On the face of this target, one arginine draws a crowd: several acidic side chains of the starting binder gather around its positive charge, and a tyrosine one helical turn along offers an aromatic surface beside it. The target is a MerR family transcriptional regulator from Actinomycetes, and the binder is a minibinder of 84 residues. Everything said here about binding, structures and outcomes alike, comes from computed predictions, not from measurements.

Target sequence: MSMSRRPAIRIGELSERTGVPPRMLRYYEQQGLVQPSRADNGYREYAVGDVDRVQTVRSLVRSGMPTKLIAAVVDMQAGAAGWSDNCSATLAGQLAEELRSIEDKLSCLTLSRNTLRDYLARTGLADVLAG

Starting binder sequence: SALDELLMSLFNLLDPDKLDFDELDRILERIKQEEPKHAAFIESQKQFVRRHRSNMDIVIGAGMIFLEQFSAALEKDEEEEAQQ

Computed backbone of the complex, before any changes:
């Protein structure tokens, strides 16, 4: 029986397919956000599914989400069955806190938008908004 | 290399649980000294951080974008050297 059942990809191909430079992929690995295996010659190997994982990680690090939550979210997407049993209460609390933070930011942005809109209406500059 | 160690330290610092604005500024200054070719780009990031010290999420997000773009520029520099 062949042990090779999936194509493995190297760091260069992963970089090309995700748009993430190889240096950044190594930093992701250091933080536990992606887990390559090692080929017999010592090269890093990635599964094809790591393309989607890296794309998700890239978006989440740019949002400022804490790295430990990013790892949990990405693992949850990839392996929902393994997630369901043992860490849900603590993880759920951390996710709820992150959601509250996001909701607070949205509230502040909504207030800012409303304030600017009101100012423009008072000064007779409403045509700027219509444009 | 000294540059790679600085970039790894920068990545590790760009986390809400670890961010230290004085250390971030110091790391960026050290990177600028190691890569004078990109000094204007690095200085622009230092100025951005200084302006937005009150907003951790913006600093982390912009820092990650900067690190990605700077890493890509280094890869391009190495590619151009190989062509020479």
């Amino acid at each position: 029986m062949s042990m090779s059942r999936r194509p493995a990809i190297r760091i260069g191909e992963l970089s090309e397919r995700t748009g993430v430079p190889p240096r950044m992929l190594r930093y992701y690995e250091q933080q536990g956000l992606v887990q390559p295996s090692r080929a017999d010659n010592g090269y890093r190997e990635y599964a094809v599914g790591d393309v989607d994982r890296v794309q998700t990680v890239r978006s989440l690090v740019r949002s400022g989400m804490p790295t430990k939550l990013i790892a949990a979210v990405v693992d949850m997407q990839a392996g929902a069955a393994g997630w369901s049993d043992n860490c849900s209460a603590t993880l759920a609390g951390q996710l709820a806190e992150e959601l509250r933070s996001i909701e607070d930011k949205l509230s502040c942005l909504t207030l800012s938008r409303n304030t600017l809109r009101d100012y423009l209406a008072r000064t007779g500059l409403a045509d700027v908004l219509a444009g | 290399s000294a540059l790679d160690e600085l970039l790894m330290s920068l990545f590790n610092l760009l986390d809400p649980d670890k961010l230290d604005f004085d250390e971030l500024d110091r790391i960026l200054e050290r990177i600028k000294q190691e890569e004078p070719k990109h000094a204007a780009f690095i200085e622009s990031q230092k100025q951005f951080v200084r302006r937005h010290r009150s907003n951790m999420d913006i600093v982390i997000g912009a820092g990650m974008i900067f690190l990605e773009q700077f890493s890509a520029a280094l890869e391009k520099d190495e590619e151009e050297e190989a062509q020479q």

The arginine is R23 and the tyrosine is Y27. Two binder helices cover them. From helix 1, D4 forms a salt bridge with R23, while L7, M8 and F11 rest on or around Y27. From helix 4, E75 and E78 also pair with R23, L67 sits against M24 and Y27, and E68 bridges to R58 and R62. At the far end of the interface, D57 pairs with K105. Each mutant below is compared with the current lead, which at first is this starting design.

### N12Y and D15K

With N12Y and D15K together, the predicted hold of the binder on the target loosens badly, and the current lead stays. In the lead, N12 on helix 1 hydrogen-bonds to the target's Q31, and D15, in the loop just after it, hydrogen-bonds to T67, both side chain and backbone. The model finds no dependable placement for either new side chain. A likely reason is that lysine reverses the charge at D15 and cannot replace its hydrogen bonds in kind, but the pair was tested together, so neither mutation can be blamed alone.

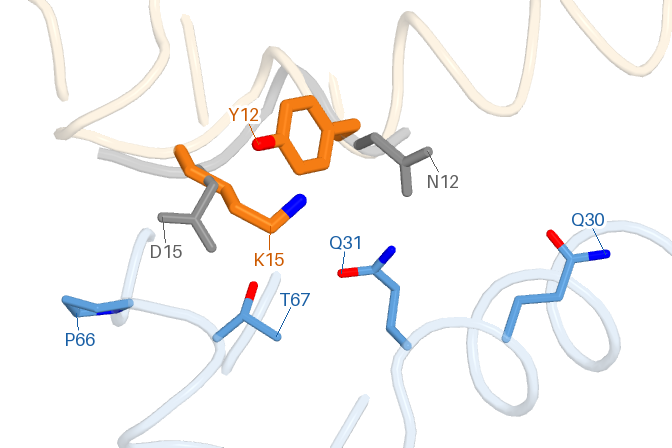
Close-up of N12Y and D15K, with the old side chains gray, the new ones orange and the target's Q30, Q31, P66 and T67 blue. Dashes in these pictures mark polar contacts in a single prediction; the text goes by what most predictions agree on, which may be fewer bonds.

### L67K and E68T

On this prediction, L67K with E68T would make binding much weaker, so the lead is unchanged. These neighbors sit mid-helix 4. L67 lies against the target's M24 and Y27, and E68 touches P21 and M24 while forming salt bridges with R58 and R62. The mutant's own pose is too uncertain to read contacts from. The chemistry suggests a double loss: a charge placed where a greasy side chain was, and a negative charge removed from between two arginines. The mutant doesn't show which matters more.

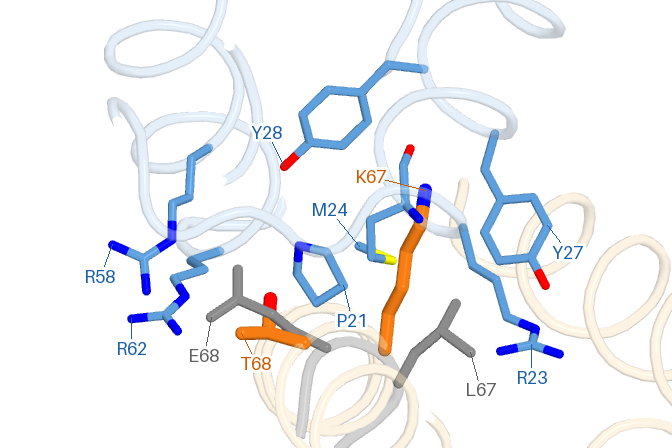
Close-up of L67K and E68T, with the mutant laid onto the earlier design's pose and the target's P21, R23, M24, Y27, Y28, R58 and R62 drawn.

### L67F

L67F — predicted call: worse. The lead is kept. Phenylalanine still reaches the same two target residues as leucine, M24 and Y27, and E75 even gains a salt bridge with R26. But F11, across on helix 1, loses its contact with M24. Perhaps the larger ring competes with F11 for space on that methionine.

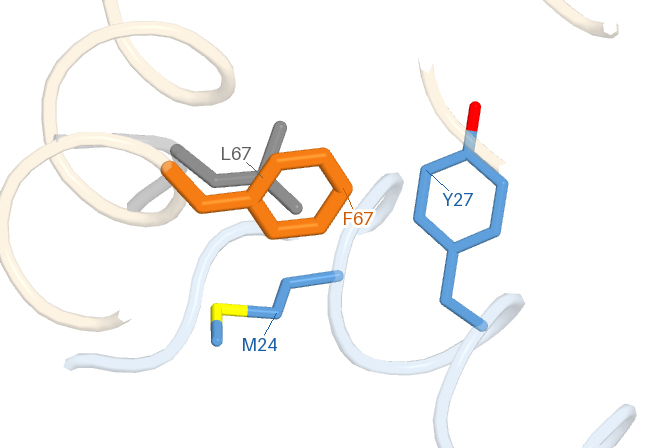
Close-up of L67F beside the target's M24 and Y27.

### I60F

If the binder undergoes I60F, its complex with the target is predicted to form less readily, and the lead stands. I60 is near the start of helix 4, where it rests on G64, a target residue with no side chain. The phenylalanine has no trustworthy position in the model, so the contacts can't explain the result. One possibility is that the bigger ring doesn't fit where isoleucine did.

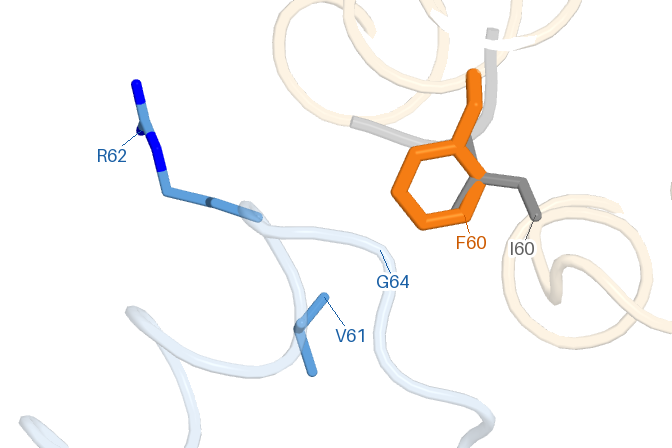
Close-up of I60F with the target's V61, R62 and G64.

### D57E

D57E is predicted to improve binding, and this mutant becomes the current lead. The position is close to the start of helix 4, facing the target's K105. Aspartate touches that lysine and forms a salt bridge with it; glutamate, one carbon longer, keeps the negative charge but is modelled with only slight contact there. The listed contacts therefore don't account for the gain.

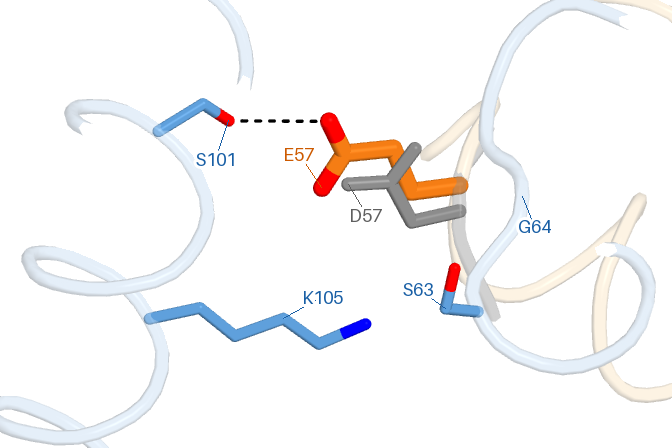
Close-up of D57E with the target's S63, G64, S101 and K105.

### S71F

With S71F, the hold of the binder on the target is expected to loosen, so E57 remains the only change carried forward. S71, on helix 4, is a small side chain against P21 and R23. Phenylalanine keeps both and adds M24 and Y27, which looks like a gain. Around it, though, M8 loses Q31, L74 loses R23, and E75 loses its hydrogen bond to the backbone of R23. E57 also ends up near E98, a like charge. The inference is that the large ring disturbs its neighbors more than its own contacts repay.

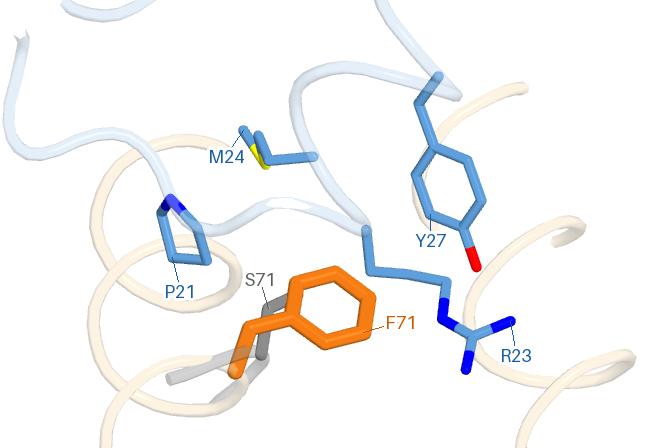
Close-up of S71F with the target's P21, R23, M24 and Y27.

### F11W and A72G

On this prediction, F11W with A72G would make binding stronger, and both mutations join the current lead. F11, on helix 1, already covers M24, Y27, Y28 and Q31. Tryptophan keeps all four, extends to L33 and V61, and hydrogen-bonds to Q31 and T67. D15 gives up its own hydrogen bonds to T67, while D4 gains one to Y27. On helix 4, residue 72 only grazes P21 before and after. Tryptophan's larger aromatic surface and its polar N–H are a plausible source of the gain, but this mutant alone can't separate the two mutations.

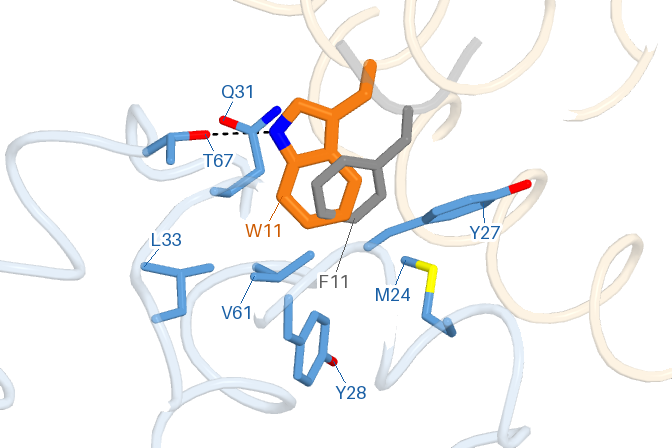
Close-up of F11W with the target's M24, Y27, Y28, Q31, L33, V61 and T67.

### M64L

M64L — predicted call: much worse. The lead keeps its methionine. M64 is on helix 4, against the target's V61, and leucine touches the same valine. The damage shows elsewhere: W11 loses its hydrogen bonds to Q31 and T67, and P16 lets go of P66. Leucine is greasy too but shaped differently, so the position may depend on methionine's longer, more flexible chain.

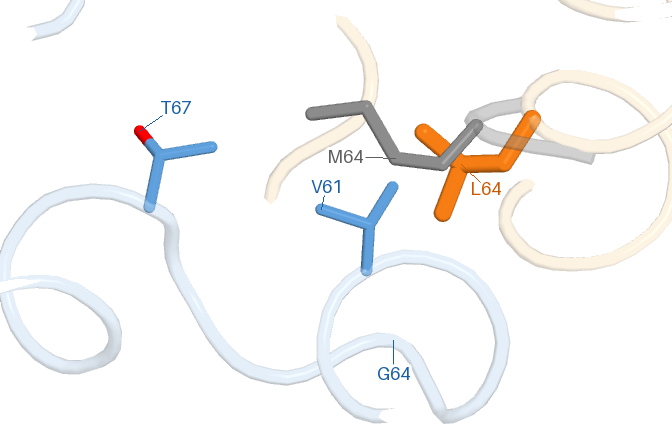
Close-up of M64L with the target's V61, G64 and T67.

### W11F

If the binder undergoes W11F, its complex with the target is predicted to form less readily, so W11 stays in the lead. This reverses one half of the earlier pair while leaving G72 in place. Phenylalanine loses L33, V61 and both hydrogen bonds. D15 recovers its hydrogen bonds to T67, but E57 loses one to S101. With residue 72 held constant, the result supports tryptophan itself as a contributor, probably through its extra reach and polar N–H.

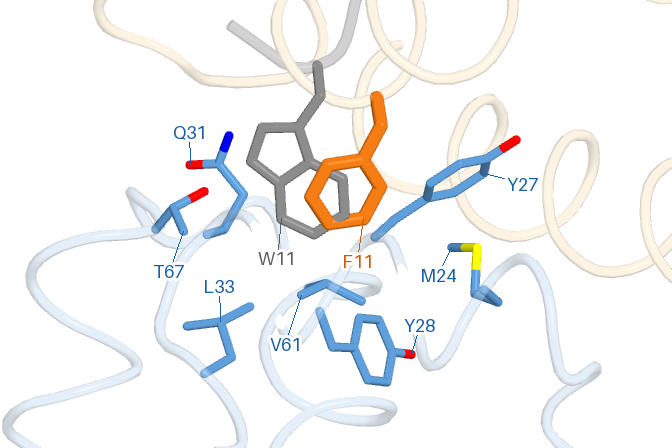
Close-up of W11F with the target's M24, Y27, Y28, Q31, L33, V61 and T67.

### S71F and E75D

S71F with E75D is predicted to impair binding severely, and neither mutation is carried forward. In the current lead, E75 on helix 4 touches P22, hydrogen-bonds to the backbone of R23 and forms a salt bridge with R26. The shorter aspartate pairs with R23 instead. F71 adds M24 to the contacts serine had. Meanwhile helix 1 loses ground: D4 and L7 both lose Y27, and M8 loses Q30. The bulky ring may again be the disturbance, though the pair leaves E75D's share open.

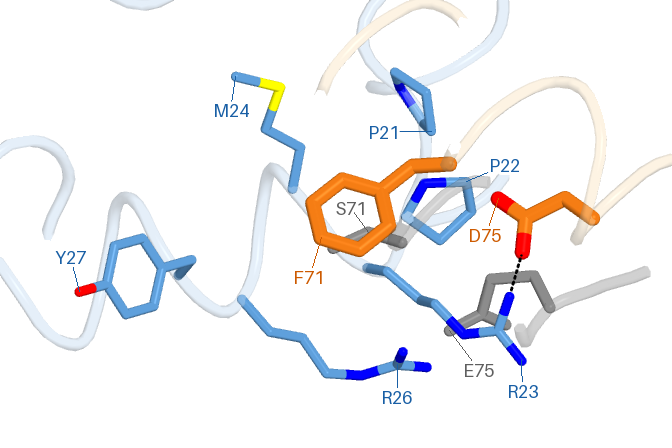
Close-up of S71F and E75D with the target's P21, P22, R23, M24, R26 and Y27.

### I65W

With I65W, the predicted hold of the binder on the target loosens a great deal, and the lead is unchanged. I65, on helix 4, rests against R62. Tryptophan finds no lasting contact with the target at all, and losses spread: W11 loses its hydrogen bond to Q31, E57 its bond to S101, and I60 its contact with G64. The likely problem is size, with a much larger side chain upsetting how the helix sits.

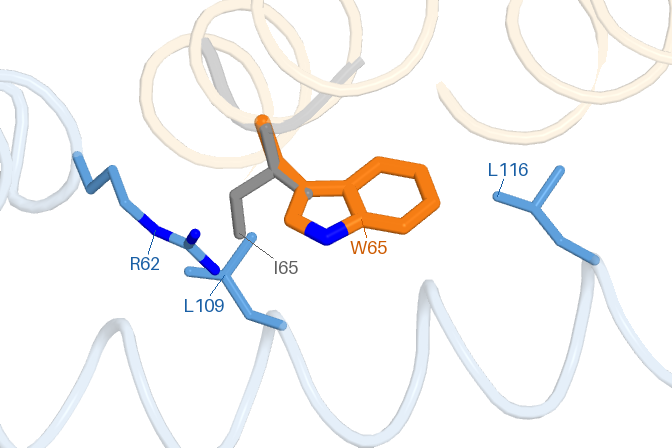
Close-up of I65W, with the old binder laid onto the new pose and the target's R62, L109 and L116 drawn.

### E75D

On this prediction, E75D would make binding stronger, and D75 enters the current lead. Here the mutation stands alone, with S71 intact. Aspartate keeps the hydrogen bond to the backbone of R23 and swaps the salt bridge with R26 for one with R23, which it also touches directly; contact with P22 goes. The shorter acid seems to suit R23 better. Set beside the earlier double mutant, this suggests that F71 was the harmful partner there.

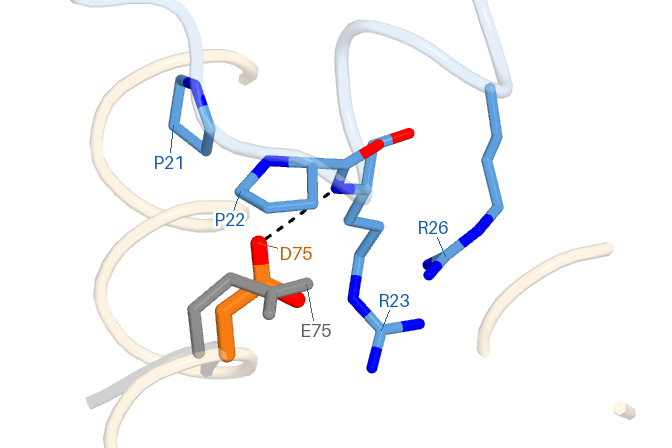
Close-up of E75D with the target's P21, P22, R23 and R26.

### M8E and G72A

M8E with G72A — predicted call: much worse. The lead stays. M8, on helix 1, lies across Y27, Q30 and Q31. Glutamate keeps only Q30, through a hydrogen bond. D4 loses its hydrogen bond to Y27, and W11 its bond to T67. At position 72, alanine makes firmer contact with P21 than glycine did. Putting a charge on a greasy contact with Y27 is the likelier fault, but the pair doesn't prove it.

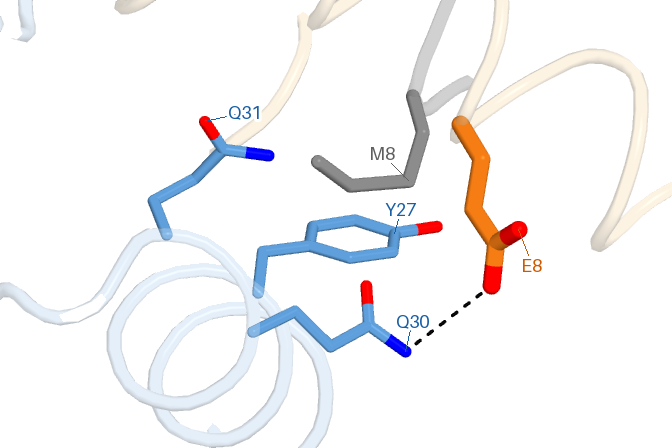
Close-up of M8E with the target's Y27, Q30 and Q31.

### W11F, with D75 in place

If the binder undergoes W11F in this newer lead, its complex is again predicted to form less readily, so tryptophan is retained. Phenylalanine holds on to L33 this time but loses V61 and the hydrogen bond to T67. D15 regains its bonds to T67, and M64 gains R62, without making up the difference. The same inference holds: the larger, partly polar ring suits this spot better.

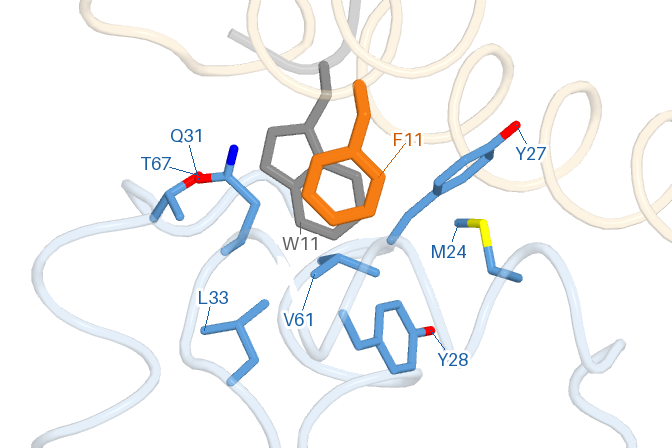
Close-up of W11F with the target's M24, Y27, Y28, Q31, L33, V61 and T67.

### M8F

M8F is predicted to impair binding badly, and the lead keeps M8. Phenylalanine is greasy like methionine, yet the model can't place it with any assurance, so no contacts explain the drop. A stiff ring may simply not fit where a flexible chain lay over Y27, Q30 and Q31.

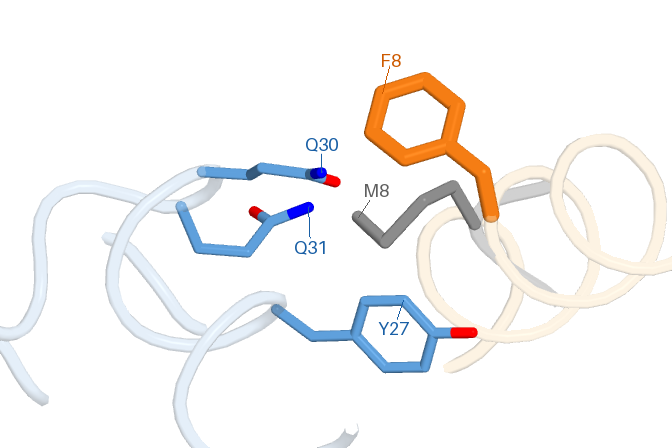
Close-up of M8F, with the mutant laid onto the earlier design's pose and the target's Y27, Q30 and Q31 drawn.

### L7F

With L7F, the hold of the binder on the target is predicted to loosen, and the lead keeps leucine. L7, on helix 1, sits against Y27. Phenylalanine keeps that contact and adds R23, so the contacts alone would not foretell a loss, and the cause stays unclear.

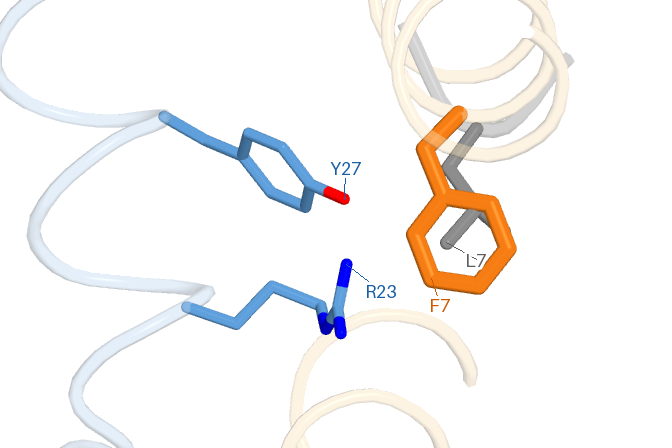
Close-up of L7F with the target's R23 and Y27.

### E35S

On this prediction, E35S would make binding no different, and the lead is left as it was. E35 is in a loop and has no stable contact with the target; nor does serine. E57 loses its touch on K105, with no visible cost. A position away from the interface can plausibly change at little price.

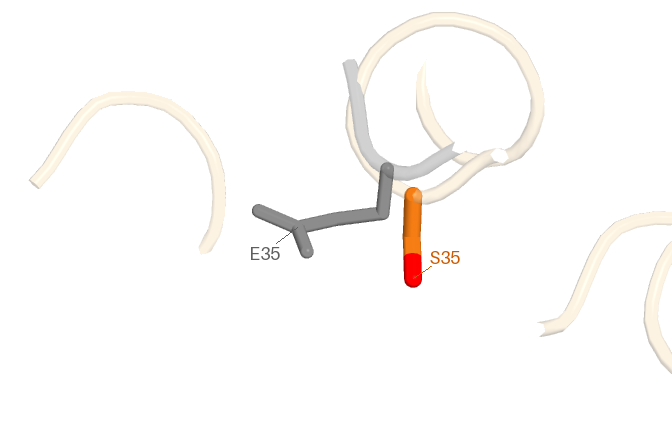
Close-up of E35S, where no target residue is near enough to be drawn.

### D75Y

D75Y — predicted call: worse. D75 stays. Tyrosine gives up the salt bridge, the hydrogen bond and the direct contact with R23, and rests on P22 instead. The simplest reading is that a neutral ring can't replace a negative charge beside an arginine.

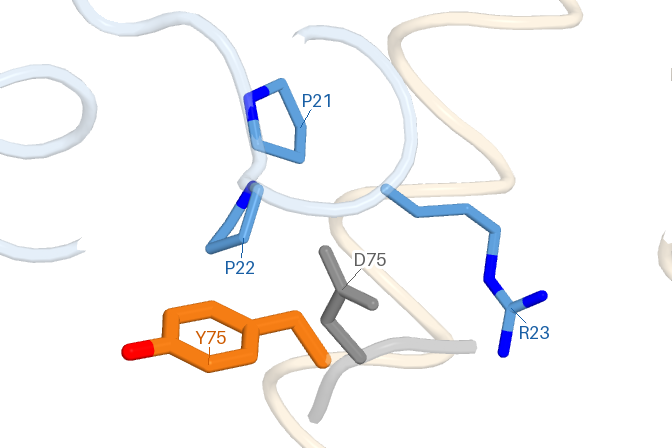
Close-up of D75Y with the target's P21, P22 and R23.

### M8G

If the binder undergoes M8G, its complex with the target is predicted to form far less readily, and the lead holds. Glycine has no side chain, and every lasting contact with Y27, Q30 and Q31 goes with the methionine. That lost greasy surface is the probable reason.

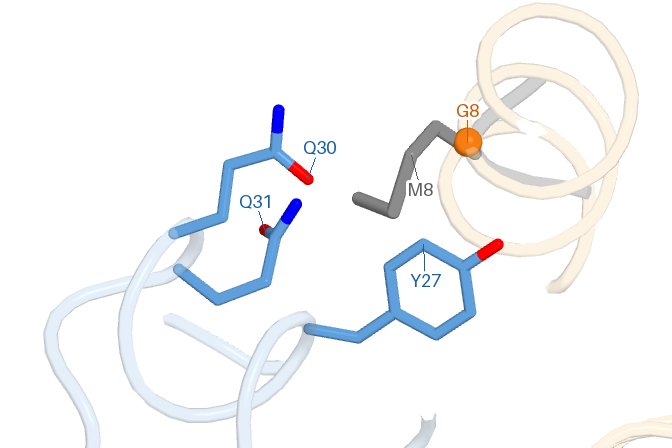
Close-up of M8G with the target's Y27, Q30 and Q31.

### The best design and what the target wants

The overall best is the lead that carries D57E, F11W, A72G and E75D. It is predicted to bind far better than the starting design.

Final binder sequence: SALDELLMSLWNLLDPDKLDFDELDRILERIKQEEPKHAAFIESQKQFVRRHRSNMEIVIGAGMIFLEQFSGALDKDEEEEAQQ

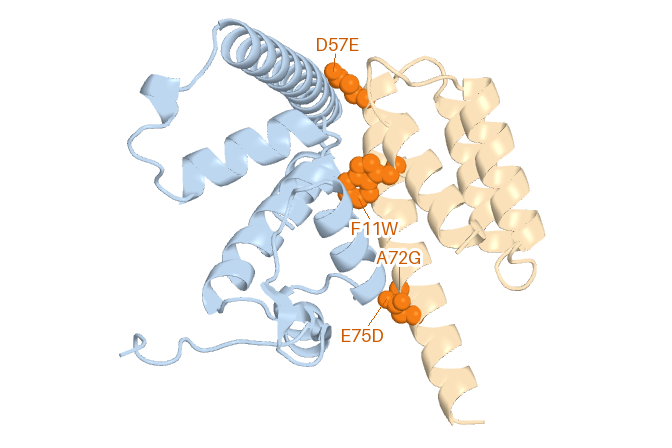
The whole final complex, with the target pale blue, the binder pale orange and the side chains that differ from the start shown as orange spheres.

For this target, the predictions favor a binder that answers R23 with negative charge. D4, D75 and E78 all pair with it in the final model. At position 75, aspartate is favored over glutamate, and tyrosine is disfavored.

Around Y27, the predictions favor a broad, greasy cover. Position 11 wants tryptophan, which beats phenylalanine in both direct comparisons. Position 8 wants methionine: phenylalanine and glycine each cost a lot, as did glutamate, though that came paired with G72A. Leucine is favored over phenylalanine at positions 7 and 67.

Farther along helix 4, M64 and I65 appear demanding, since leucine at the first and tryptophan at the second both bring large predicted losses. I60 is better left as it is than changed to phenylalanine. Glutamate is preferred to aspartate at 57, for reasons the contacts don't reveal. E68 sits well between R58 and R62 in the model, although its one test also changed L67. Position 71 favors small serine, because phenylalanine gains contacts of its own but fares worse.

Some questions stay open. N12 and D15 were changed only together, and the value of G72 was never isolated. The main thing to avoid is judging a mutation by its new contacts alone: here, larger side chains often touch as much or more of the target and are still predicted to bind less well.